# Design review: a minibinder for a Clostridium DUF4912 protein

The target is a DUF4912 domain-containing protein from Clostridium, possibly a single domain of it.

Target sequence: MRGDEKTSLVLMVQNSHRIFCYYNVSSMTVKEFEDRYGEALWINSKPVIKVYSVENGIGKNIKTILVDPFADSWYIDIEKDDMDLFVKLGRIISGNKFVEFAVSNTVTTPRNSKSLDNSLYFLDVSQTDISNLKKEFSNNFTRGKKN

Starting binder sequence: MIRVIIQREGSDKKLIMEEDDDSIIERALARVSKDKAEVVSYIVNELLKEYPTVLVRISGFFLNIQRV

Predicted complex (target, then binder):
């Protein structure tokens, strides 16, 4: 399925202060944007992720992040712990107007620990050969060995 | 107890697998990538010794693997 599906945006929790999102802007979304605002504005707009906290069913924008236009994922640091969060993906055009492409699922971050939390490891093997994978893993974990 | 949440990239749909036996990890990975499942399972098991959750991006899927 390509080109005609909705833009996808999925949000996941890494720890009490970091969330991770993965997204794909569909070709249909790009075409709709270009039809409405012109092709030049796609290049000249700023791709952003807007982060919202939820309290009592009300979403408040707490952070706006300029992302790399070719990125398909982003780590987001959140100052407070124990929050219900969702994100919106879109572009900012002239006059600071936000054009929304997608809204994520909502996640809940855990309460803070006493130290910086490394509760999640992200392992991306989508582009990696099996042999390179074994080599890369061995190098990353040999540092902890004594001998 | 190991929980594996399997989700195709760009989909809200999830498949959840839970078992006490660590063998669930390789089986879950094999559903999305038979050729990488064994080596990735080994890596994930080592990572779970230090991280309670491992998020794997593989073959168009995300697998959220948690020791619960």
């Amino acid at each position: 399925m390509r080109g005609d599906e909705k833009t996808s945006l999925v949000l996941m929790v890494q720890n009490s202060h970091r969330i991770f999102c993965y997204y794909n802007v569909s070709s249909m979304t790009v075409k709709e944007f270009e039809d409405r605002y012109g092709e030049a504005l796609w290049i000249n707009s700023k791709p952003v992720i807007k982060v919202y906290s939820v309290e009592n069913g009300i979403g408040k924008n707490i952070k706006t992040i300029l992302v790399d236009p070719f990125a398909d994922s982003w780590y987001i640091d959140i100052e407070k712990d124990d929050m219900d969060l969702f994100v919106k993906l879109g572009r900012i055009i002239s006059g600071n107007k936000f054009v929304e492409f997608a809204v994520s699922n909502t996640v809940t971050t855990p309460r803070n620990s006493k130290s910086l939390d490394n509760s999640l490891y992200f392992l991306d093997v989508s582009q990696t050969d099996i042999s390179n994978l074994k080599k890369e893993f061995s190098n990353n974990f040999t540092r902890g060995k004594k001998n | 107890m190991i929980r594996v949440i399997i989700q195709r990239e760009g989909s809200d749909k999830k498949l959840i697998m839970e078992e006490d036996d660590d063998s669930i990890i390789e089986r879950a990975l094999a559903r999305v990538s038979k050729d990488k499942a064994e080596v990735v399972s080994y890596i994930v098991n080592e990572l779970l010794k230090e991280y309670p959750t491992v998020l794997v991006r593989i073959s168009g899927f995300f697998l959220n693997i948690q020791r619960v």

All structures and binding effects described here, however plausible, were computed rather than measured.

## Variant 1

The mutation p.Ile43Met was predicted to be neutral, so the starting design remained the baseline. In the binder's second helix, Ile43 had rested against target Leu123, Leu133 and Phe137. The longer methionine gave up Leu133 and reached Phe141, apparently trading one hydrophobic contact for another.

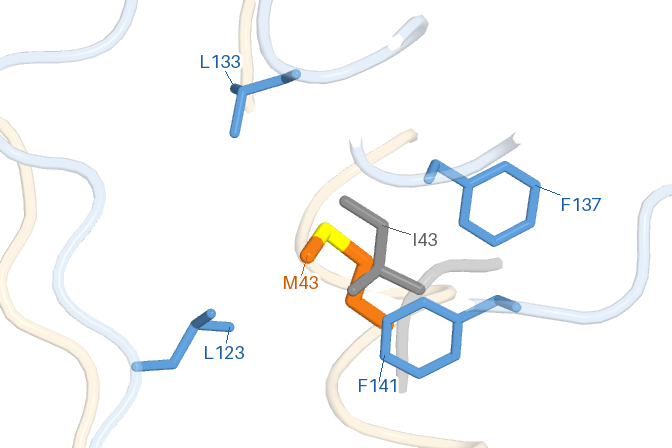
The p.Ile43Met site with target Leu123, Leu133, Phe137 and Phe141, showing the old side chain in gray, the new in orange and target residues in blue. The close-ups each come from a single predicted structure, whose polar contacts are dashed; the discussion ignores those that don't recur across predictions.

## Variant 2

With p.Leu55Val, computed binding stayed about level, and the mutation was not kept. Binder residue 55 lies in the third strand, which pairs with the target through backbone hydrogen bonds. Valine preserved the bonds to target Tyr121 and Leu123 and the contacts with Leu120 and Phe122, but fell short of Met12 and Phe20. Its preference for strands may have offset the shorter reach.

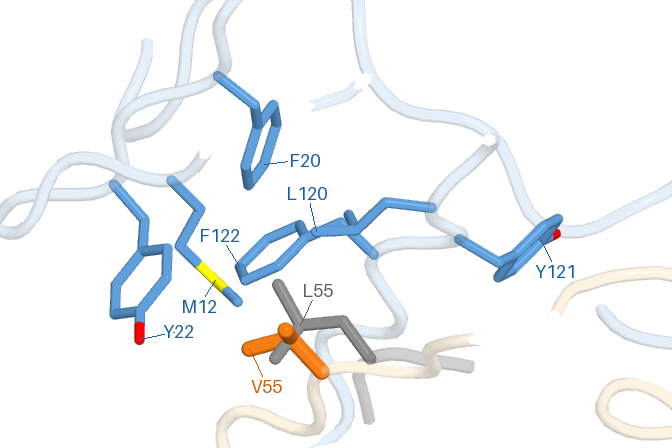
The p.Leu55Val site with target Met12, Phe20, Tyr22, Leu120, Tyr121 and Phe122.

## Variant 3

The p.Tyr51Trp variant performed much like the baseline in silico and was set aside. Tyr51, in a binder loop, had touched target Asn118 and Tyr121, whereas the larger ring met Ser119, Leu120 and Tyr121. The binder shifted, drawing its Leu55 away from target Met12 and Phe20, which may have cancelled any local gain.

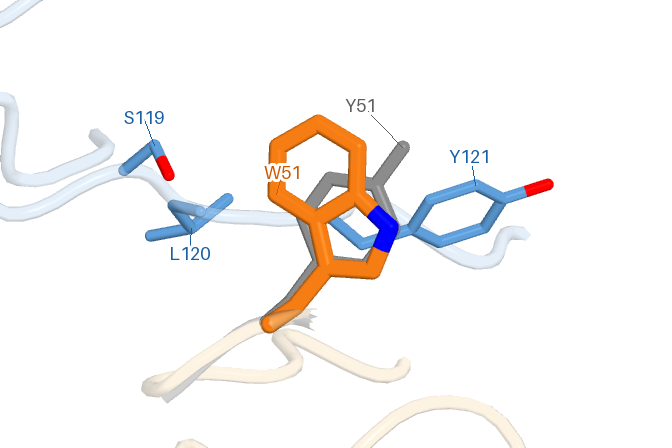
The p.Tyr51Trp site with target Ser119, Leu120 and Tyr121, the old binder overlaid on the new pose.

## Variant 4

Together, p.Glu46Gln/p.Leu47Ile/p.Arg57Lys were predicted to be harmless but no improvement, and the baseline stood. In the binder's second helix, Gln46 picked up target Phe141, while residue 47 exchanged Phe141 for Phe137. In the third strand, Lys57 lost arginine's salt bridges to target Asp72 and Asp124 but retained the backbone bonds to Leu123, Val125 and Ser126. The salt bridges therefore seemed dispensable in this combination.

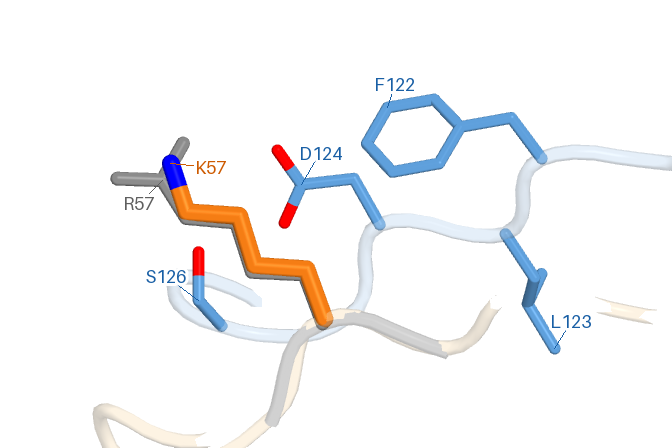
The p.Arg57Lys site with target Phe122, Leu123, Asp124 and Ser126, the old binder overlaid on the new pose.

## Variant 5

The set p.Glu46Ile/p.Thr53Leu/p.Phe62Tyr was expected neither to help nor to hurt, and was dropped. Binder Ile46 reached target Phe141. Leu53, like threonine, lay against target Leu120 and bonded to Tyr121 through its backbone. In the fourth strand, Tyr62 kept target Tyr22 and Phe122 but lost Met12 and Phe20, while binder Asn64 came into contact with Met12.

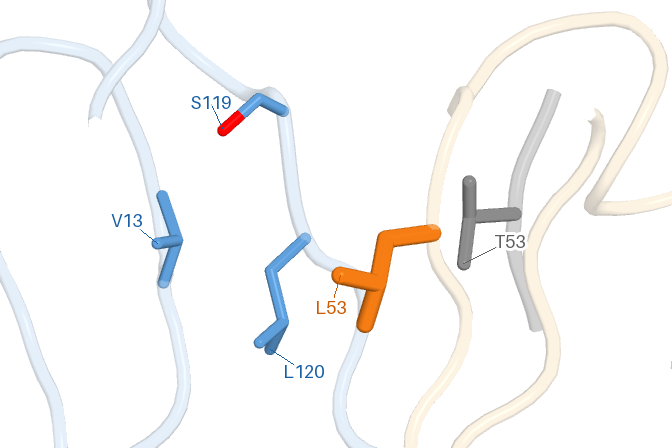
The p.Thr53Leu site with target Val13, Ser119 and Leu120.

## Variant 6

With p.Ile43Met/p.Phe62Gly/p.Asn64Met, computed binding went up sharply, and all three mutations entered the baseline. Binder Met43 held only target Leu123. Phe62 had covered target Met12, Phe20, Tyr22 and Phe122, whereas glycine merely grazed Met12 and Tyr22. Further along that strand, Met64 engaged target Met12, Gln14 and Leu120, where asparagine had made no lasting contact.

Binder Gln7 and Asp12 also gained hydrogen bonds to the backbones of target Leu11 and Thr106, respectively. Removing the ring may have let the binder settle closer while Met64 supplied hydrophobic contact. Since p.Ile43Met alone had been neutral, the fourth-strand mutations were the likelier cause, though neither was isolated.

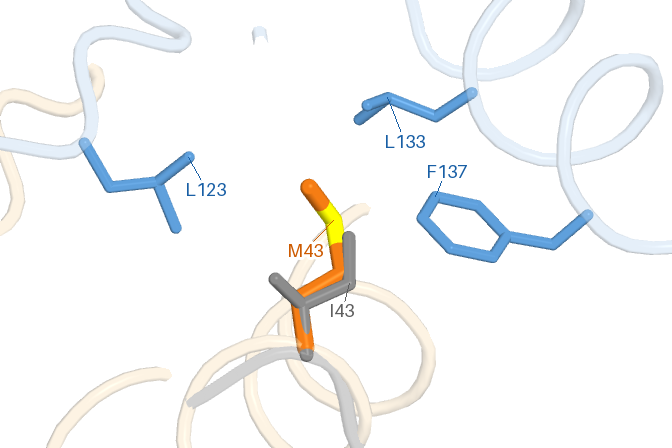
The p.Ile43Met site with target Leu123, Leu133 and Phe137, the old binder overlaid on the new pose.

## Variant 7

The combination p.Asp12Lys/p.Met43Trp/p.Met64Thr was predicted to be strongly deleterious and was discarded. No reliable binding arrangement emerged, so new contacts could not be read. The mutations reversed the charge of the loop residue bonded to target Thr106, put a bulky ring where methionine had met Leu123, and shortened the side chain facing Met12, Gln14 and Leu120. Any of these could have contributed.

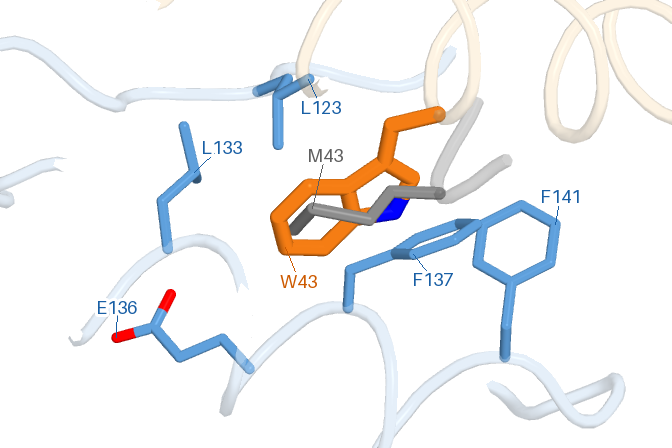
The p.Met43Trp site with target Leu123, Leu133, Glu136, Phe137 and Phe141.

## Variant 8

The p.Ile5Pro/p.Asp12Leu/p.Tyr42Arg variant badly underperformed in silico and was rejected. Its placement on the target was uncertain. Binder Ile5 had only brushed target Met12 and Val13, but proline lacks a backbone NH and may have disrupted the first strand. Leucine removed the polar group bonded to target Thr106, and arginine put a positive charge where the helical Tyr42 had met target Phe137 and Arg143.

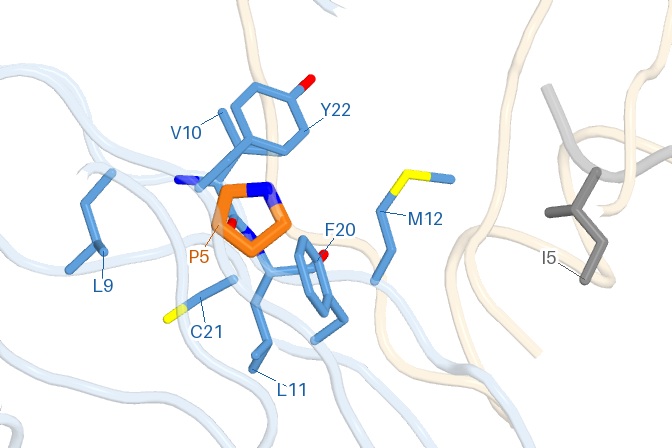
The p.Ile5Pro site with target Leu9 to Met12 and Phe20 to Tyr22, the variant overlaid on the earlier design's pose.

## Variant 9

The set p.Glu9Ala/p.Lys36Phe/p.Arg57Tyr was expected to hurt severely, and the baseline was retained. The modelled complex was too uncertain to interpret. Binder Glu9 had hydrogen-bonded to target Tyr22, Lys36 to the backbone of Val125 and Thr128, and Arg57 had formed a salt bridge with Asp124. Removing these polar anchors together was plausibly too much.

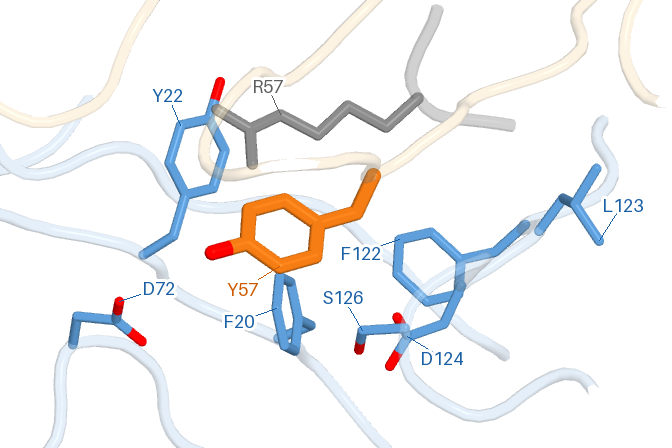
The p.Arg57Tyr site with target Phe20, Tyr22, Asp72, Phe122, Leu123, Asp124 and Ser126.

## Variant 10

Computed binding went down steeply with p.Asp12Ser/p.Asp35Glu/p.Gly62Phe, which was not adopted. Binder Ser12 lost the bond to target Thr106, and helical residue 35 still only skimmed Ile130. The restored Phe62 met target Tyr22 and Phe122, while binder Gln7 and Glu9 lost contacts along target Val10 to Met12. This fitted the idea that a ring at 62 holds that edge of the binder away, although the Asp12 mutation could also have been responsible.

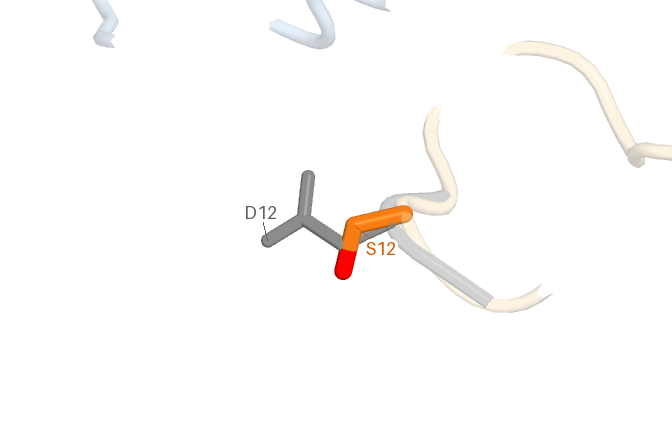
The p.Asp12Ser site, the old binder overlaid on the new pose, with no target residue near enough to draw.

## Variant 11

The mutations p.Lys36Phe/p.Leu47Trp/p.Met64Leu were predicted to be harmful and were left behind. Binder Phe36 lay against target Ile130 and Lys134 but could not replace lysine's hydrogen bonds to Val125 and Thr128. Trp47 reached only target Tyr121, as leucine had, and Leu64 kept Met12 while losing Gln14 and Leu120. New hydrophobic contacts elsewhere apparently did not compensate.

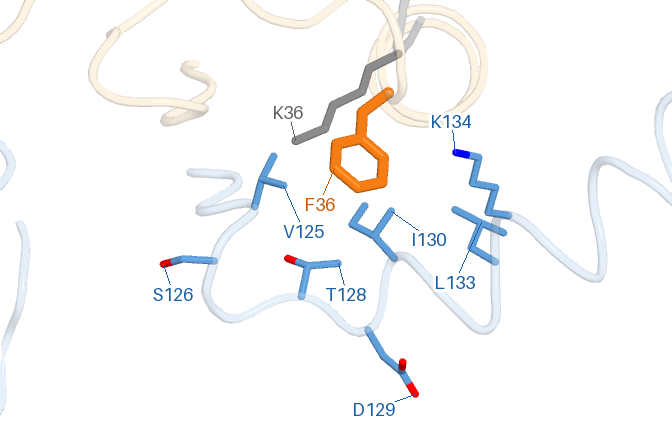
The p.Lys36Phe site with target Val125, Ser126, Thr128, Asp129, Ile130, Leu133 and Lys134.

## Variant 12

The p.Ser11Asp/p.Asp35Glu/p.Phe61Gln variant underperformed in silico, leaving the baseline unchanged. Binder residues 11 and 61 remained marginal neighbors of target Asn105 and Tyr22, respectively, and Glu35 made fuller contact with Ile130. Binder Gln7 lost its bond to target Leu11, but these small differences did not clearly explain the decline.

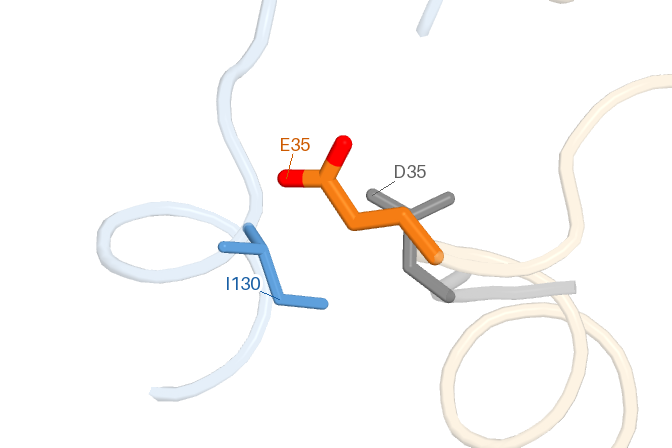
The p.Asp35Glu site with target Ile130.

## Variant 13

A large loss of binding was predicted for p.Asp12Ser/p.Lys14Gly/p.Leu55Phe, and it went no further. Binder Ser12 again lacked the bond to target Thr106. Gly14 lost a faint contact with target Thr108 and may have loosened the binder's second strand. Phe55 retained leucine's partners and added target Leu120, so a broader contact there did not rescue the combination.

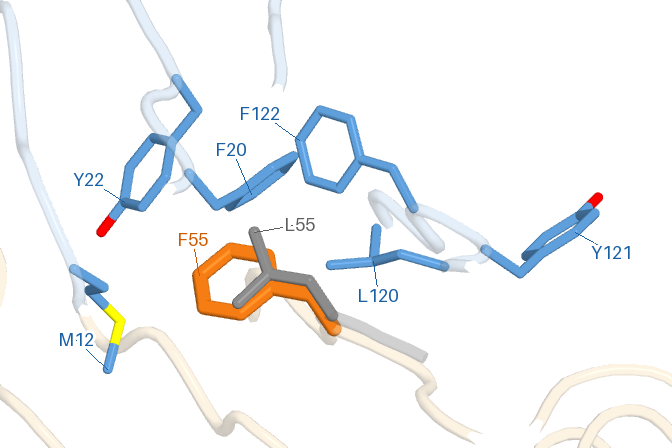
The p.Leu55Phe site with target Met12, Phe20, Tyr22, Leu120, Tyr121 and Phe122.

## Variant 14

The combination p.Asp35Glu/p.Met43Ile/p.Pro52Ala was predicted to be neutral and was not carried forward. Binder Glu35 stayed at the fringe of target Ile130, and Ile43 touched Phe137 as well as Leu123. In the loop, Ala52 kept target Asp117 and made a backbone hydrogen bond to Ser119. The result suggested that Met43 was not essential to the earlier gain, and that Glu35 was an unlikely sole cause of the earlier losses.

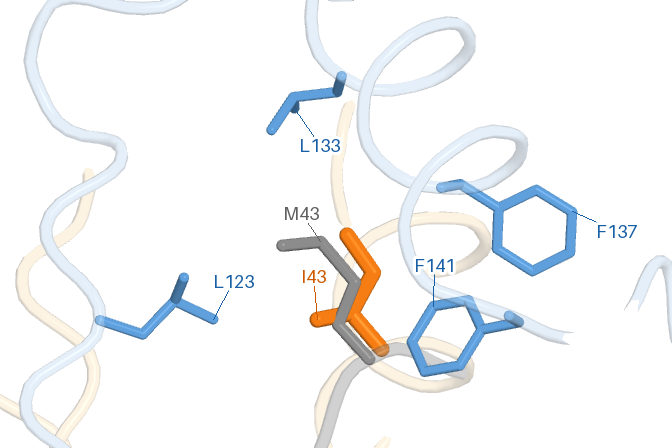
The p.Met43Ile site with target Leu123, Leu133, Phe137 and Phe141.

## Variant 15

With p.Asp35Glu/p.Lys36Glu/p.Phe61Leu, computed binding went down, so the baseline stayed. Binder residues 35 and 61 remained peripheral. Glu36 touched target Ile130 but lost the bonds to Val125 and Thr128, as expected of a carboxylate that cannot donate to backbone carbonyls. That loss was a plausible cause, though Phe61 had also been replaced in another weaker variant.

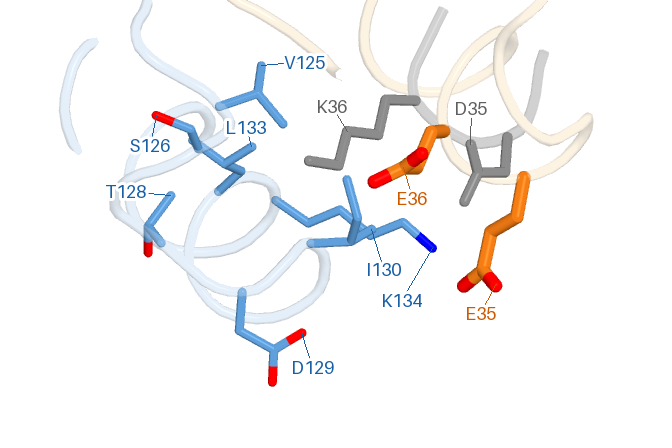
The p.Lys36Glu and p.Asp35Glu sites with target Val125, Ser126, Thr128, Asp129, Ile130, Leu133 and Lys134.

## Variant 16

On the current baseline, p.Leu55Val was predicted to be beneficial and was kept. Binder Val55 exchanged target Met12 for Leu120 while retaining Phe20, Tyr22, Phe122 and the strand pairing. Binder Arg57 gained a hydrogen bond to target Ser8, and Met64 moved from Leu120 to Val13. The Gln7 bond to target Leu11 disappeared, so it was evidently not required.

The same mutation had been neutral in the starting design. The smaller side chain may have paid off only once the neighboring fourth strand had changed.

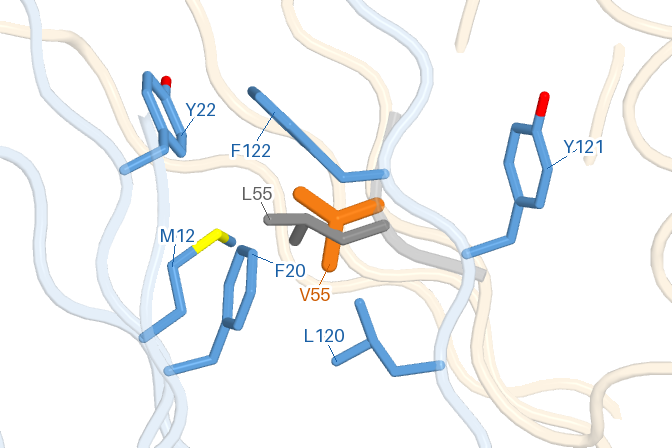
The p.Leu55Val site with target Met12, Phe20, Tyr22, Leu120, Tyr121 and Phe122.

## The resulting design

The best design was variant 16, carrying p.Ile43Met/p.Leu55Val/p.Phe62Gly/p.Asn64Met. It far outperformed the start in silico, with a confidently predicted interface.

Final binder sequence: MIRVIIQREGSDKKLIMEEDDDSIIERALARVSKDKAEVVSYMVNELLKEYPTVVVRISGFGLMIQRV

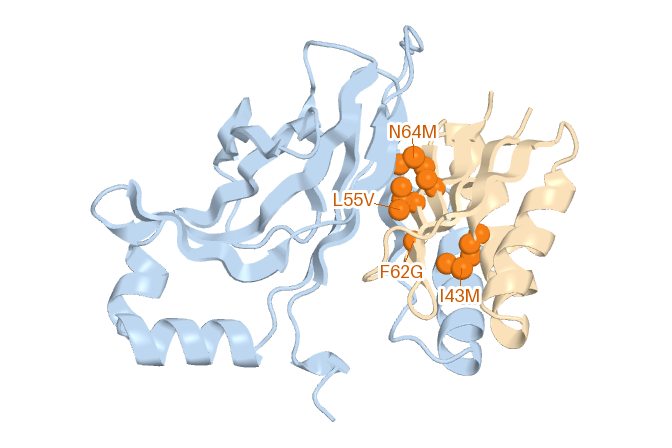
The whole final complex, with the target in pale blue, the binder in pale orange and side chains differing from the start as orange spheres.

## What the predictions favor

The predictions favored a binder strand, through residues 53, 55 and 57, paired with the target backbone from Tyr121 to Ser126. Over the target's largely hydrophobic sheet, the preferred combination was a compact valine at 55, glycine at 62 and a long, flexible methionine at 64 reaching target Met12 to Gln14. Along the binder's helix, medium-sized hydrophobic side chains at 43 and 47 suited target Tyr121, Leu123, Phe137 and Phe141.

Around this core, the models favored keeping Lys36 as a donor to the backbone of target Val125 and Thr128, Asp12 as an acceptor for Thr106, and Glu9 beside Tyr22. Every variant replacing one of these fared worse, although always alongside other mutations. Position 57 accepted arginine or, in the one setting tried, lysine near target Asp124.

The changes to avoid, on the same combined evidence, were stripping these polar anchors, putting proline or glycine into the binder's first two strands, replacing Phe61, and adding large rings at 43, 47 or 55 or restoring one at 62. Close fit appeared to matter more than bulk, and a mutation predicted to be neutral was worth retesting once its neighbors had changed.